The target was an archease domain-containing protein from Chlorobiaceae.

Target sequence: MGCVYCLCKGLSNDPLRRFLNMPHRQLDHTADLCFEVTAGSYPELLGEALCAMTEWIGPEWKNSAVERPFRIEAPDRVALLVDLLNEALALSQIYREAYGALSIRSSGEEFIEGAFLGRAISGARNEIKAVTWHGAKVEQRADGSWLAILLMDI

Starting minibinder sequence: MTDFQIFYANLLKGFLEEFNKLKTLKEKQEYLLEVHKFLTDLKKEVRKFPEEDQEFYHKHTSEFRQKHFKML

Folding the sequences together gives this model.
Amino acid sequence: MGCVYCLCKGLSNDPLRRFLNMPHRQLDHTADLCFEVTAGSYPELLGEALCAMTEWIGPEWKNSAVERPFRIEAPDRVALLVDLLNEALALSQIYREAYGALSIRSSGEEFIEGAFLGRAISGARNEIKAVTWHGAKVEQRADGSWLAILLMDI
Amino acid sequence: MTDFQIFYANLLKGFLEEFNKLKTLKEKQEYLLEVHKFLTDLKKEVRKFPEEDQEFYHKHTSEFRQKHFKML
């Protein structure tokens, strides 16, 4: 049975931190927006990252709840996270939906299976074209917590 | 352009041409889902290619999605 990760309330405690206040741009990427995300575990990090992205998009929610299954295969944790978020963007564009949470049915070091949890939408405040691969980072800190740096093309 | 880049540009052009023939929202959604699944599988192989081909794949896939997925 999968666990539901991240209900968007936790990410709103300090929303200004989701935008880098350090205007240090990397020379070789086109990202216009950078998120810093932390969590107590890698699965929680995935959910927190999805919540941060969805909160920034600012969907205009309709009442129709949806679940969208996913299976992501990638060579490492950075690629898994980036691919997961881009899968959410693709599905949201195809179906006009947004996802505030995810559940994980099974996972390994090179795959994640589960479902995005969300609703149909009538519009959105912002658009994200893609989560870019260059400059993305995932690391576990000395205290055991997890950190992701994510670069968004808007 | 490398052989992969020529192949990929023609592939995306073909997807666009087929997409533009579709009439209903349902047909367009089903087609784009199939294209998305195909491109996701292709990405697994592209990761094995030279960096310039990987960059080409990512740039042109993003542009393709921007042009067509958001029409839905």

All structures and binding effects described here were predicted by computation, and none was measured.

The first step, L33P+K43R, was predicted to be unfavorable for binding relative to the starting design. Both mutations lay in helix 2 of the binder. K43 had formed a salt bridge with target D83, whereas the arginine paired with target E87 and rested against D83 and W133. The proline met target I94, but one turn away binder Q29 lost its packing on I94 and its hydrogen bond to that residue's backbone. Proline cannot donate a helical hydrogen bond and may have distorted this stretch, although the two mutations were not separated here. The starting sequence remained the working design.

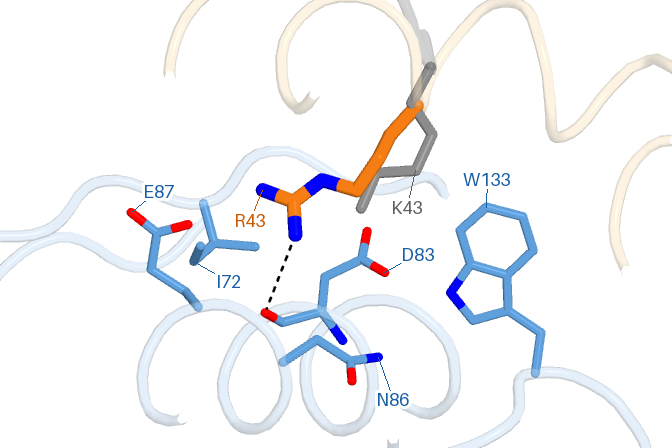
Binder mutation K43R, with the old side chain in gray, the new one in orange, and target residues including D83, E87 and W133 in blue. Dashes in these pictures mark polar contacts in a single prediction; the text follows the consensus of the predictions, so the two can differ.

Variant T40G+E55T, modelled against the target, showed a loss in affinity and was set aside. In binder helix 2, T40 had only grazed target E87, and glycine made no lasting contact. Position 55, in helix 3, had no stable partner on the target before or after. The contacts therefore explained little, though a flexible glycine may have destabilized the binding helix.

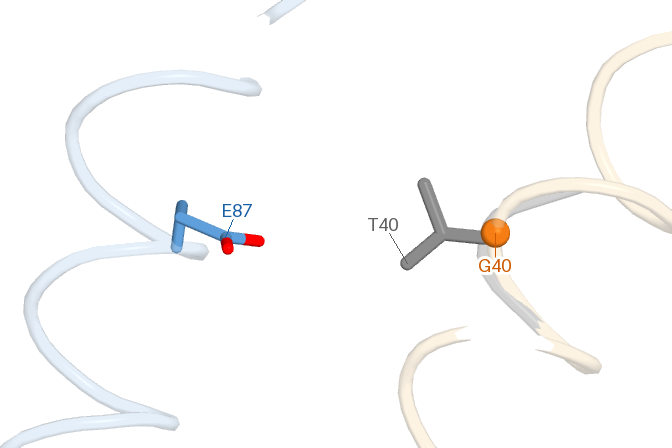
Binder mutation T40G beside target E87.

K37R+F69I was expected to strengthen binding greatly. In binder helix 2, K37 had made no consistent contact, but arginine, with its long reach and broad charged group, formed a salt bridge with target E87. In helix 3, isoleucine kept the phenylalanine's packing against target Q93 and I94 while giving up A90. Binder Q29 also gained contact with target Y95, and binder R47 left target P75. The new charge pair was a plausible source of the gain, but a better fit at position 69 could also have contributed. Both mutations entered the working design.

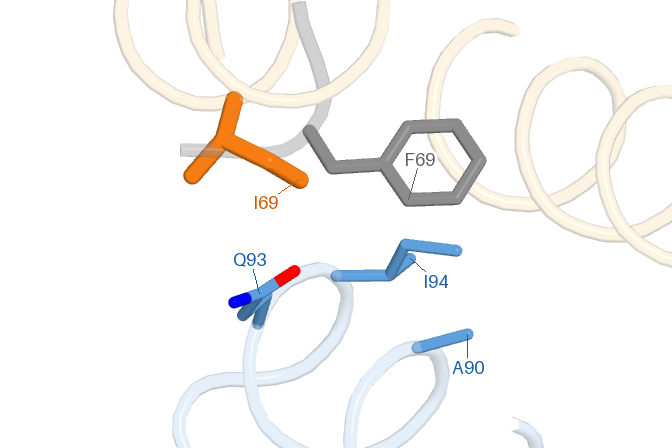
Binder mutation F69I with target A90, Q93 and I94.

L33P, now made alone, was predicted to be highly unfavorable for binding. The leucine had lain against target L91, whereas proline touched target I94 and Y95, and the binder shifted on the target. Binder H36 and R47 picked up new contacts, but Q29 lost its hydrogen bond to the target backbone and its packing on I94 and Y95. Q29 had thus let go in both proline variants, suggesting that it depended on a regular helix through position 33. Leucine was retained.

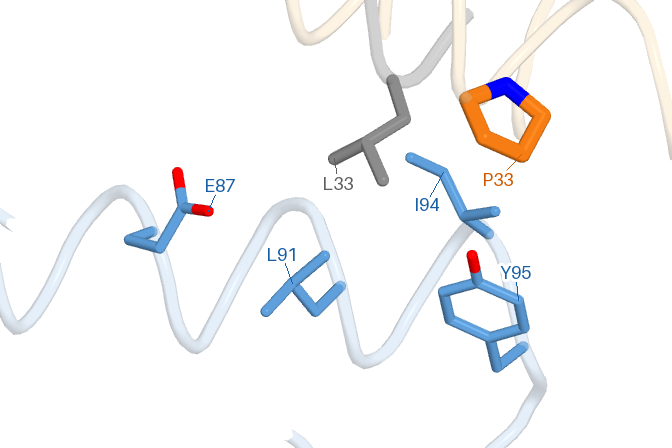
Binder mutation L33P with target L91, I94 and Y95.

For variant Q66Y, the computed result was a loss in affinity. The glutamine in binder helix 3 had rested on target K129. Tyrosine preserved that contact and added both packing and a hydrogen bond with target E127, so the contacts did not account for the loss. The bulky ring may have been awkward to accommodate, and the working design kept Q66.

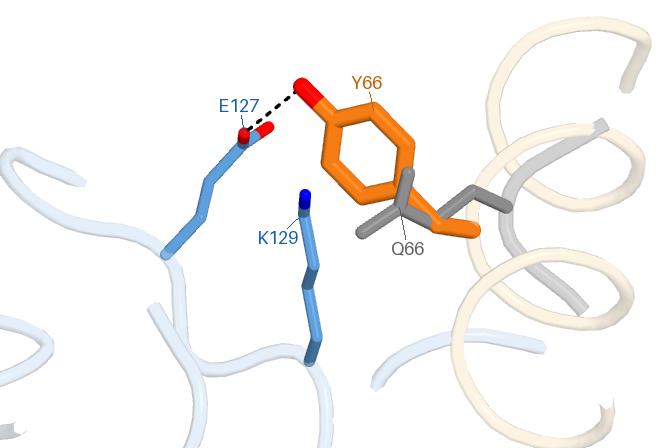
Binder mutation Q66Y near target E127 and K129.

L33F+R37A+K44G+Q66E was expected to weaken binding severely. The variant could not be placed reliably on the target, so only the former contacts could be interpreted. Alanine removed the side chain that paired with target E87, and glycine removed the lysine that hydrogen-bonded to the backbone of target E73. Phenylalanine enlarged the residue facing target L91, while glutamate added a charge beside target K129. Stripping two basic residues from a helix facing acidic groups was a likely cost, but no single mutation could be blamed, and none was kept.

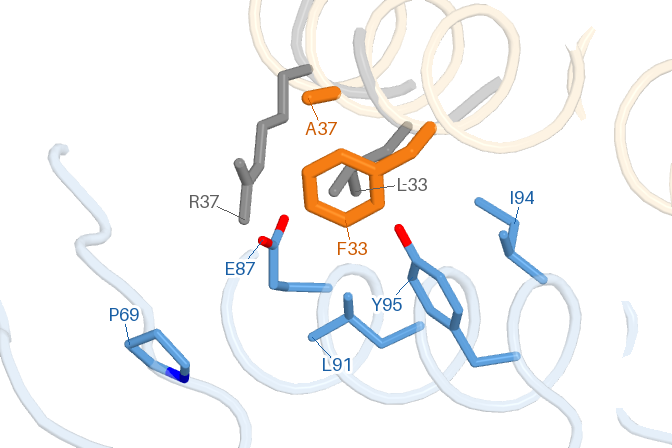
Binder mutations L33F+R37A, overlaid on the working design's pose, with target E87, L91, I94 and Y95.

Q29F+K43G+R47M+L72F was computed to be strongly unfavorable for binding, and again no dependable binding arrangement emerged. Binder K43 and R47 had both formed salt bridges with target D83, which neither glycine nor methionine could replace. Phenylalanine at position 29 could not supply the hydrogen bond to the backbone of target I94, and at the binder's terminal position 72 it enlarged another neighbor of I94. Any of these changes might have contributed, and the working design stayed as it was.

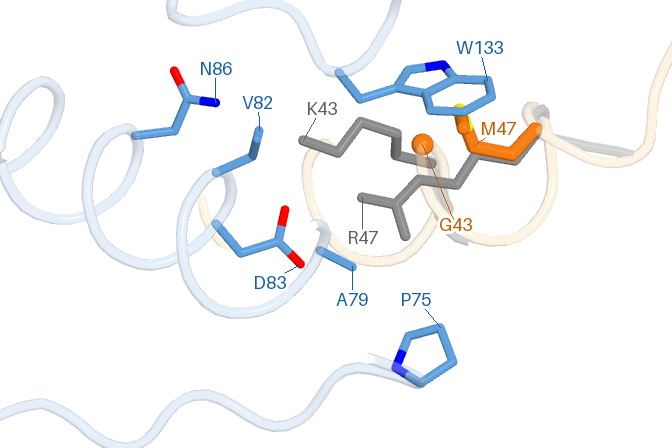
Binder mutations K43G+R47M, overlaid on the working design's pose, with target residues including D83, N86 and W133.

Variant L32S showed a predicted drop in affinity and was not carried forward. This helix 2 position touched target I94 whether it held leucine or serine. The difference probably lay in the quality of the contact, since a small polar side chain covers an isoleucine less effectively than a leucine does.

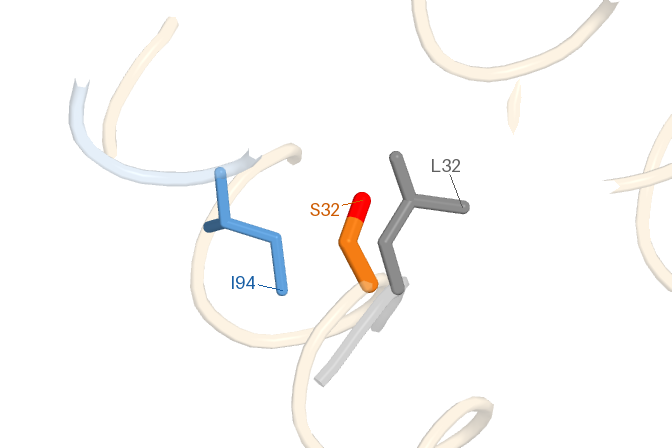
Binder mutation L32S beside target I94.

The expectation for K43S was much stronger binding. Serine gave up the lysine's salt bridge with target D83 and sat against target W133. Elsewhere on helix 2, binder H36 gained packing with target N86, and binder K44 with target A74 and P75. A shorter side chain may have let the helix settle more closely, while binder R47 remained available to pair with D83. Glycine had been tried here only alongside three other mutations, so that result did not test size alone. K43S joined the working design.

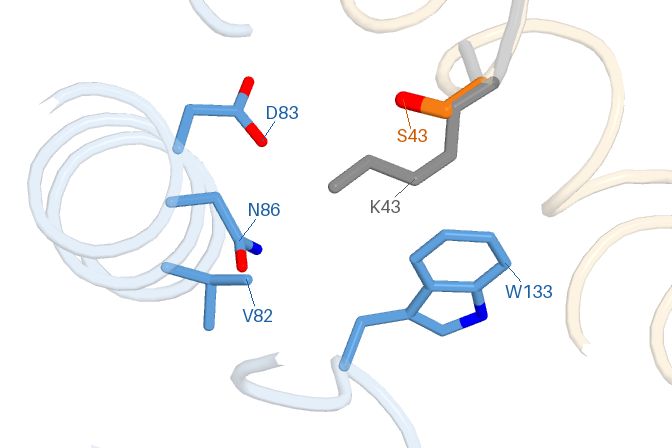
Binder mutation K43S with target V82, D83, N86 and W133.

L16E+K26E+S62V+R65M was predicted to be favorable for binding. In binder helix 3, valine turned the serine's glancing contact with target K129 into steady packing, plausibly along the lysine's hydrocarbon stem. Methionine at position 65 brushed target I94, where arginine had made no stable contact. Positions 16 and 26, in helices 1 and 2, had no lasting target contact before or after, so any effect of theirs was presumably indirect. The individual contributions were unresolved, and all four mutations passed into the working design.

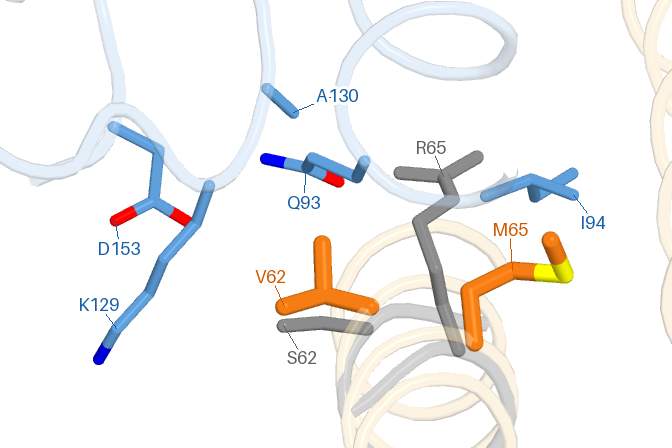
Binder mutations S62V+R65M with target residues including I94 and K129.

Variant R37H, modelled against the target, showed essentially no change in affinity. Histidine replaced the salt bridge to target E87 with a hydrogen bond to the same residue. This suggested that either kind of polar partner could serve the carboxylate from this part of helix 2. The working design kept arginine.

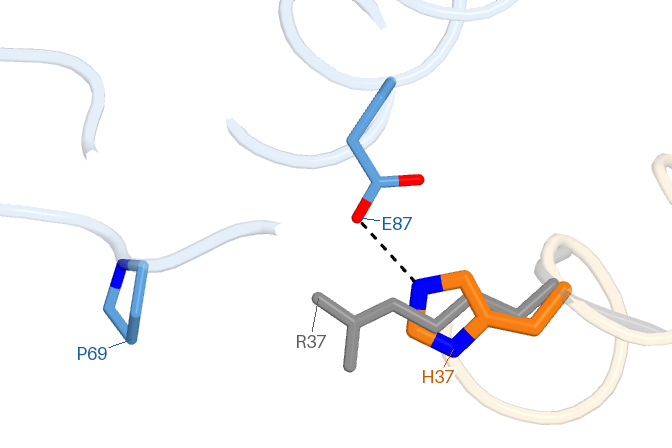
Binder mutation R37H near target P69 and E87.

L32D was expected to weaken binding sharply. The leucine's packing against target I94 gave way to a model in which the binder had no well-defined position. Aspartate is costly to remove from water, and an isoleucine side chain offers it nothing in return. Together with the milder predicted loss for serine, this implied that binder position 32 needed a hydrophobic residue, and leucine stayed.

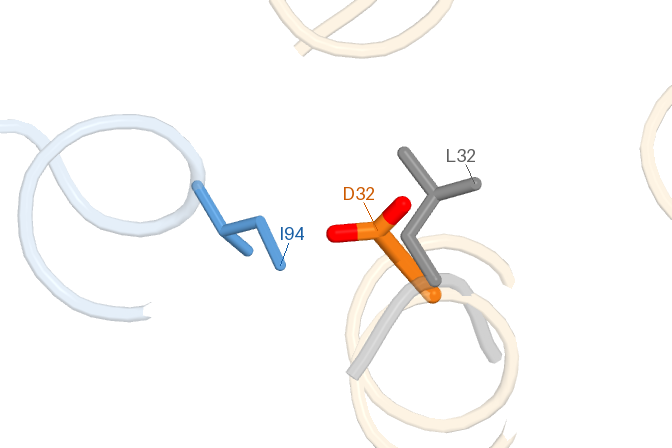
Binder mutation L32D, overlaid on the working design's pose, beside target I94.

E51D+V62E was computed to be roughly neutral for binding. Both sites lay in binder helix 3, where position 51 made no persistent contact with either side chain. At position 62, glutamate exchanged the valine's contact with target K129 for packing against target A130 and D153. This brought two negative charges close together, and repulsion from D153 may have offset the new packing. Neither mutation was adopted.

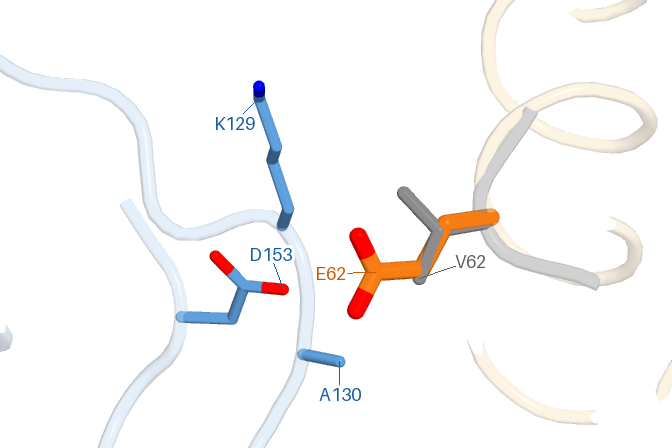
Binder mutation V62E with target K129, A130 and D153.

For variant Q29F+E30Y+R47M+Q66E, the prediction was a large loss in affinity, with no trustworthy placement on the target. Binder Q29 had hydrogen-bonded to the backbone of target I94, and binder R47 had paired with target D83, interactions that their nonpolar replacements could not make. Binder Q66 by then hydrogen-bonded to target E127, which a glutamate might repel, while binder E30 had only skimmed target Y95. Q29F and R47M had now appeared together in two heavily penalized variants, although neither was tested alone. The variant was dropped.

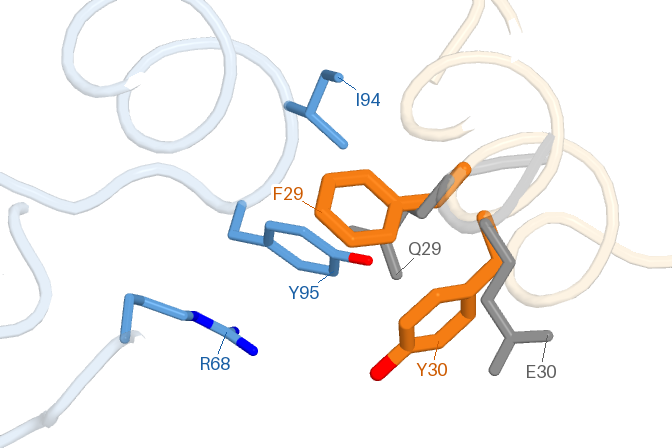
Binder mutations Q29F+E30Y, overlaid on the working design's pose, with target R68, I94 and Y95.

Q29I+L33V+R47I+L72Y was expected to weaken binding. Binder I29 still lay against target I94 and Y95 but lacked the hydrogen bond, and binder I47 kept target W133 but lost the salt bridge with D83. Valine at position 33 touched target L91, I94 and Y95, and the terminal tyrosine traded packing on I94 for a hydrogen bond to its backbone. Binder M65 gained packing on target I94, the backbone of binder I69 bonded to target R96, and binder H36 left target N86. The added contacts apparently did not make up for those lost, and the working design was unchanged.

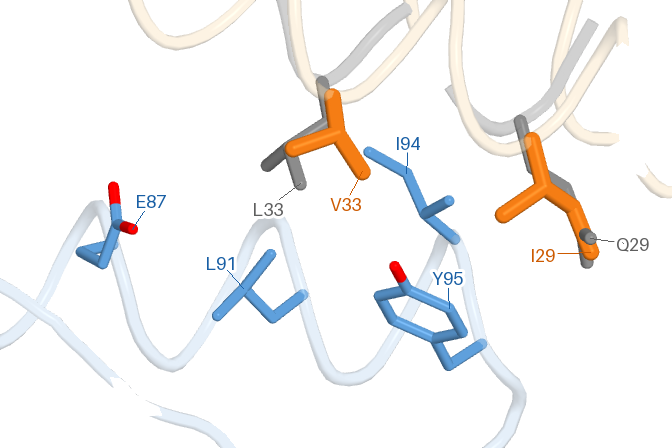
Binder mutations Q29I+L33V with target L91, I94 and Y95.

Q66V was predicted to be about neutral for binding. Valine lost the hydrogen bond to target E127 and kept only slight contact with target K129, while binder H58, also in helix 3, gained packing on target T132. The bond to E127 thus seemed dispensable, consistent with the lack of benefit when tyrosine had formed one. Glutamine was retained.

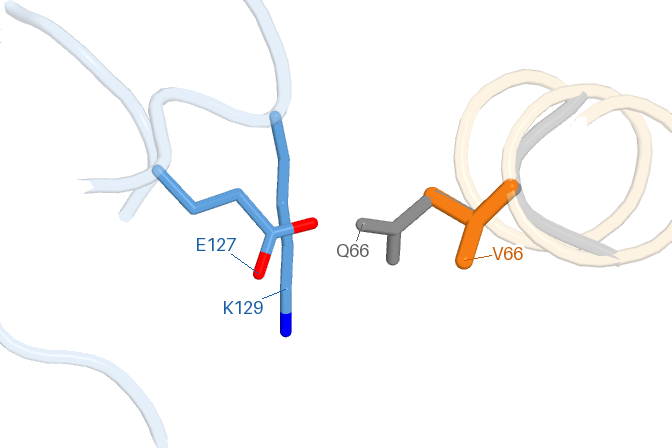
Binder mutation Q66V near target E127 and K129.

The best design overall was the working design reached at the tenth step. It carried L16E+K26E+K37R+K43S+S62V+R65M+F69I, had a confidently modelled interface, and was predicted to bind far better than the starting sequence.

Final minibinder sequence: MTDFQIFYANLLKGFEEEFNKLKTLEEKQEYLLEVHRFLTDLSKEVRKFPEEDQEFYHKHTVEFMQKHIKML

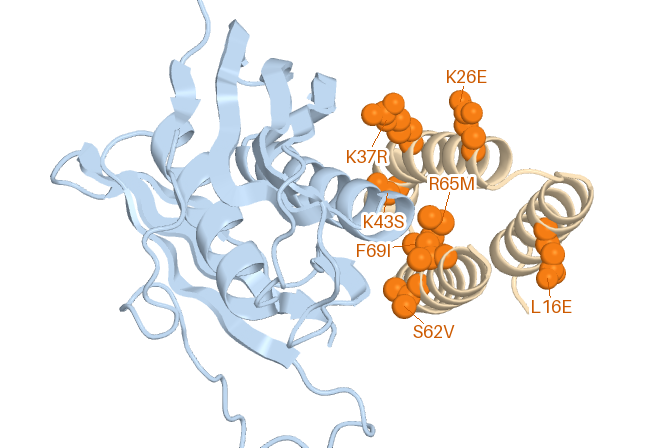
The whole final complex, with the target in pale blue, the binder in pale orange, and side chains that differ from the start as orange spheres.

Taken together, the predictions favored a binder that covered the target's L91, Q93 and I94 with aliphatic side chains at positions 32, 33, 69 and 72, with the clearest evidence for L32. Beside these, binder Q29 supplied a hydrogen bond to the backbone of target I94. The target's acidic patch was best met by basic or hydrogen-bonding residues: binder H36 and arginine or histidine at 37 for E87, and binder K44 and R47 for D83. Position 43 was the exception, where a small serine against target W133 was much preferred to lysine. In helix 3, binder H58 bonded to target D153, while positions 62 and 66 tolerated some variation. The predictions disfavored proline at 33, serine and especially aspartate at 32, and tyrosine at 66. Less certainly, because these mutations came in groups, they also disfavored glycine within helix 2 and nonpolar replacements for Q29 and R47.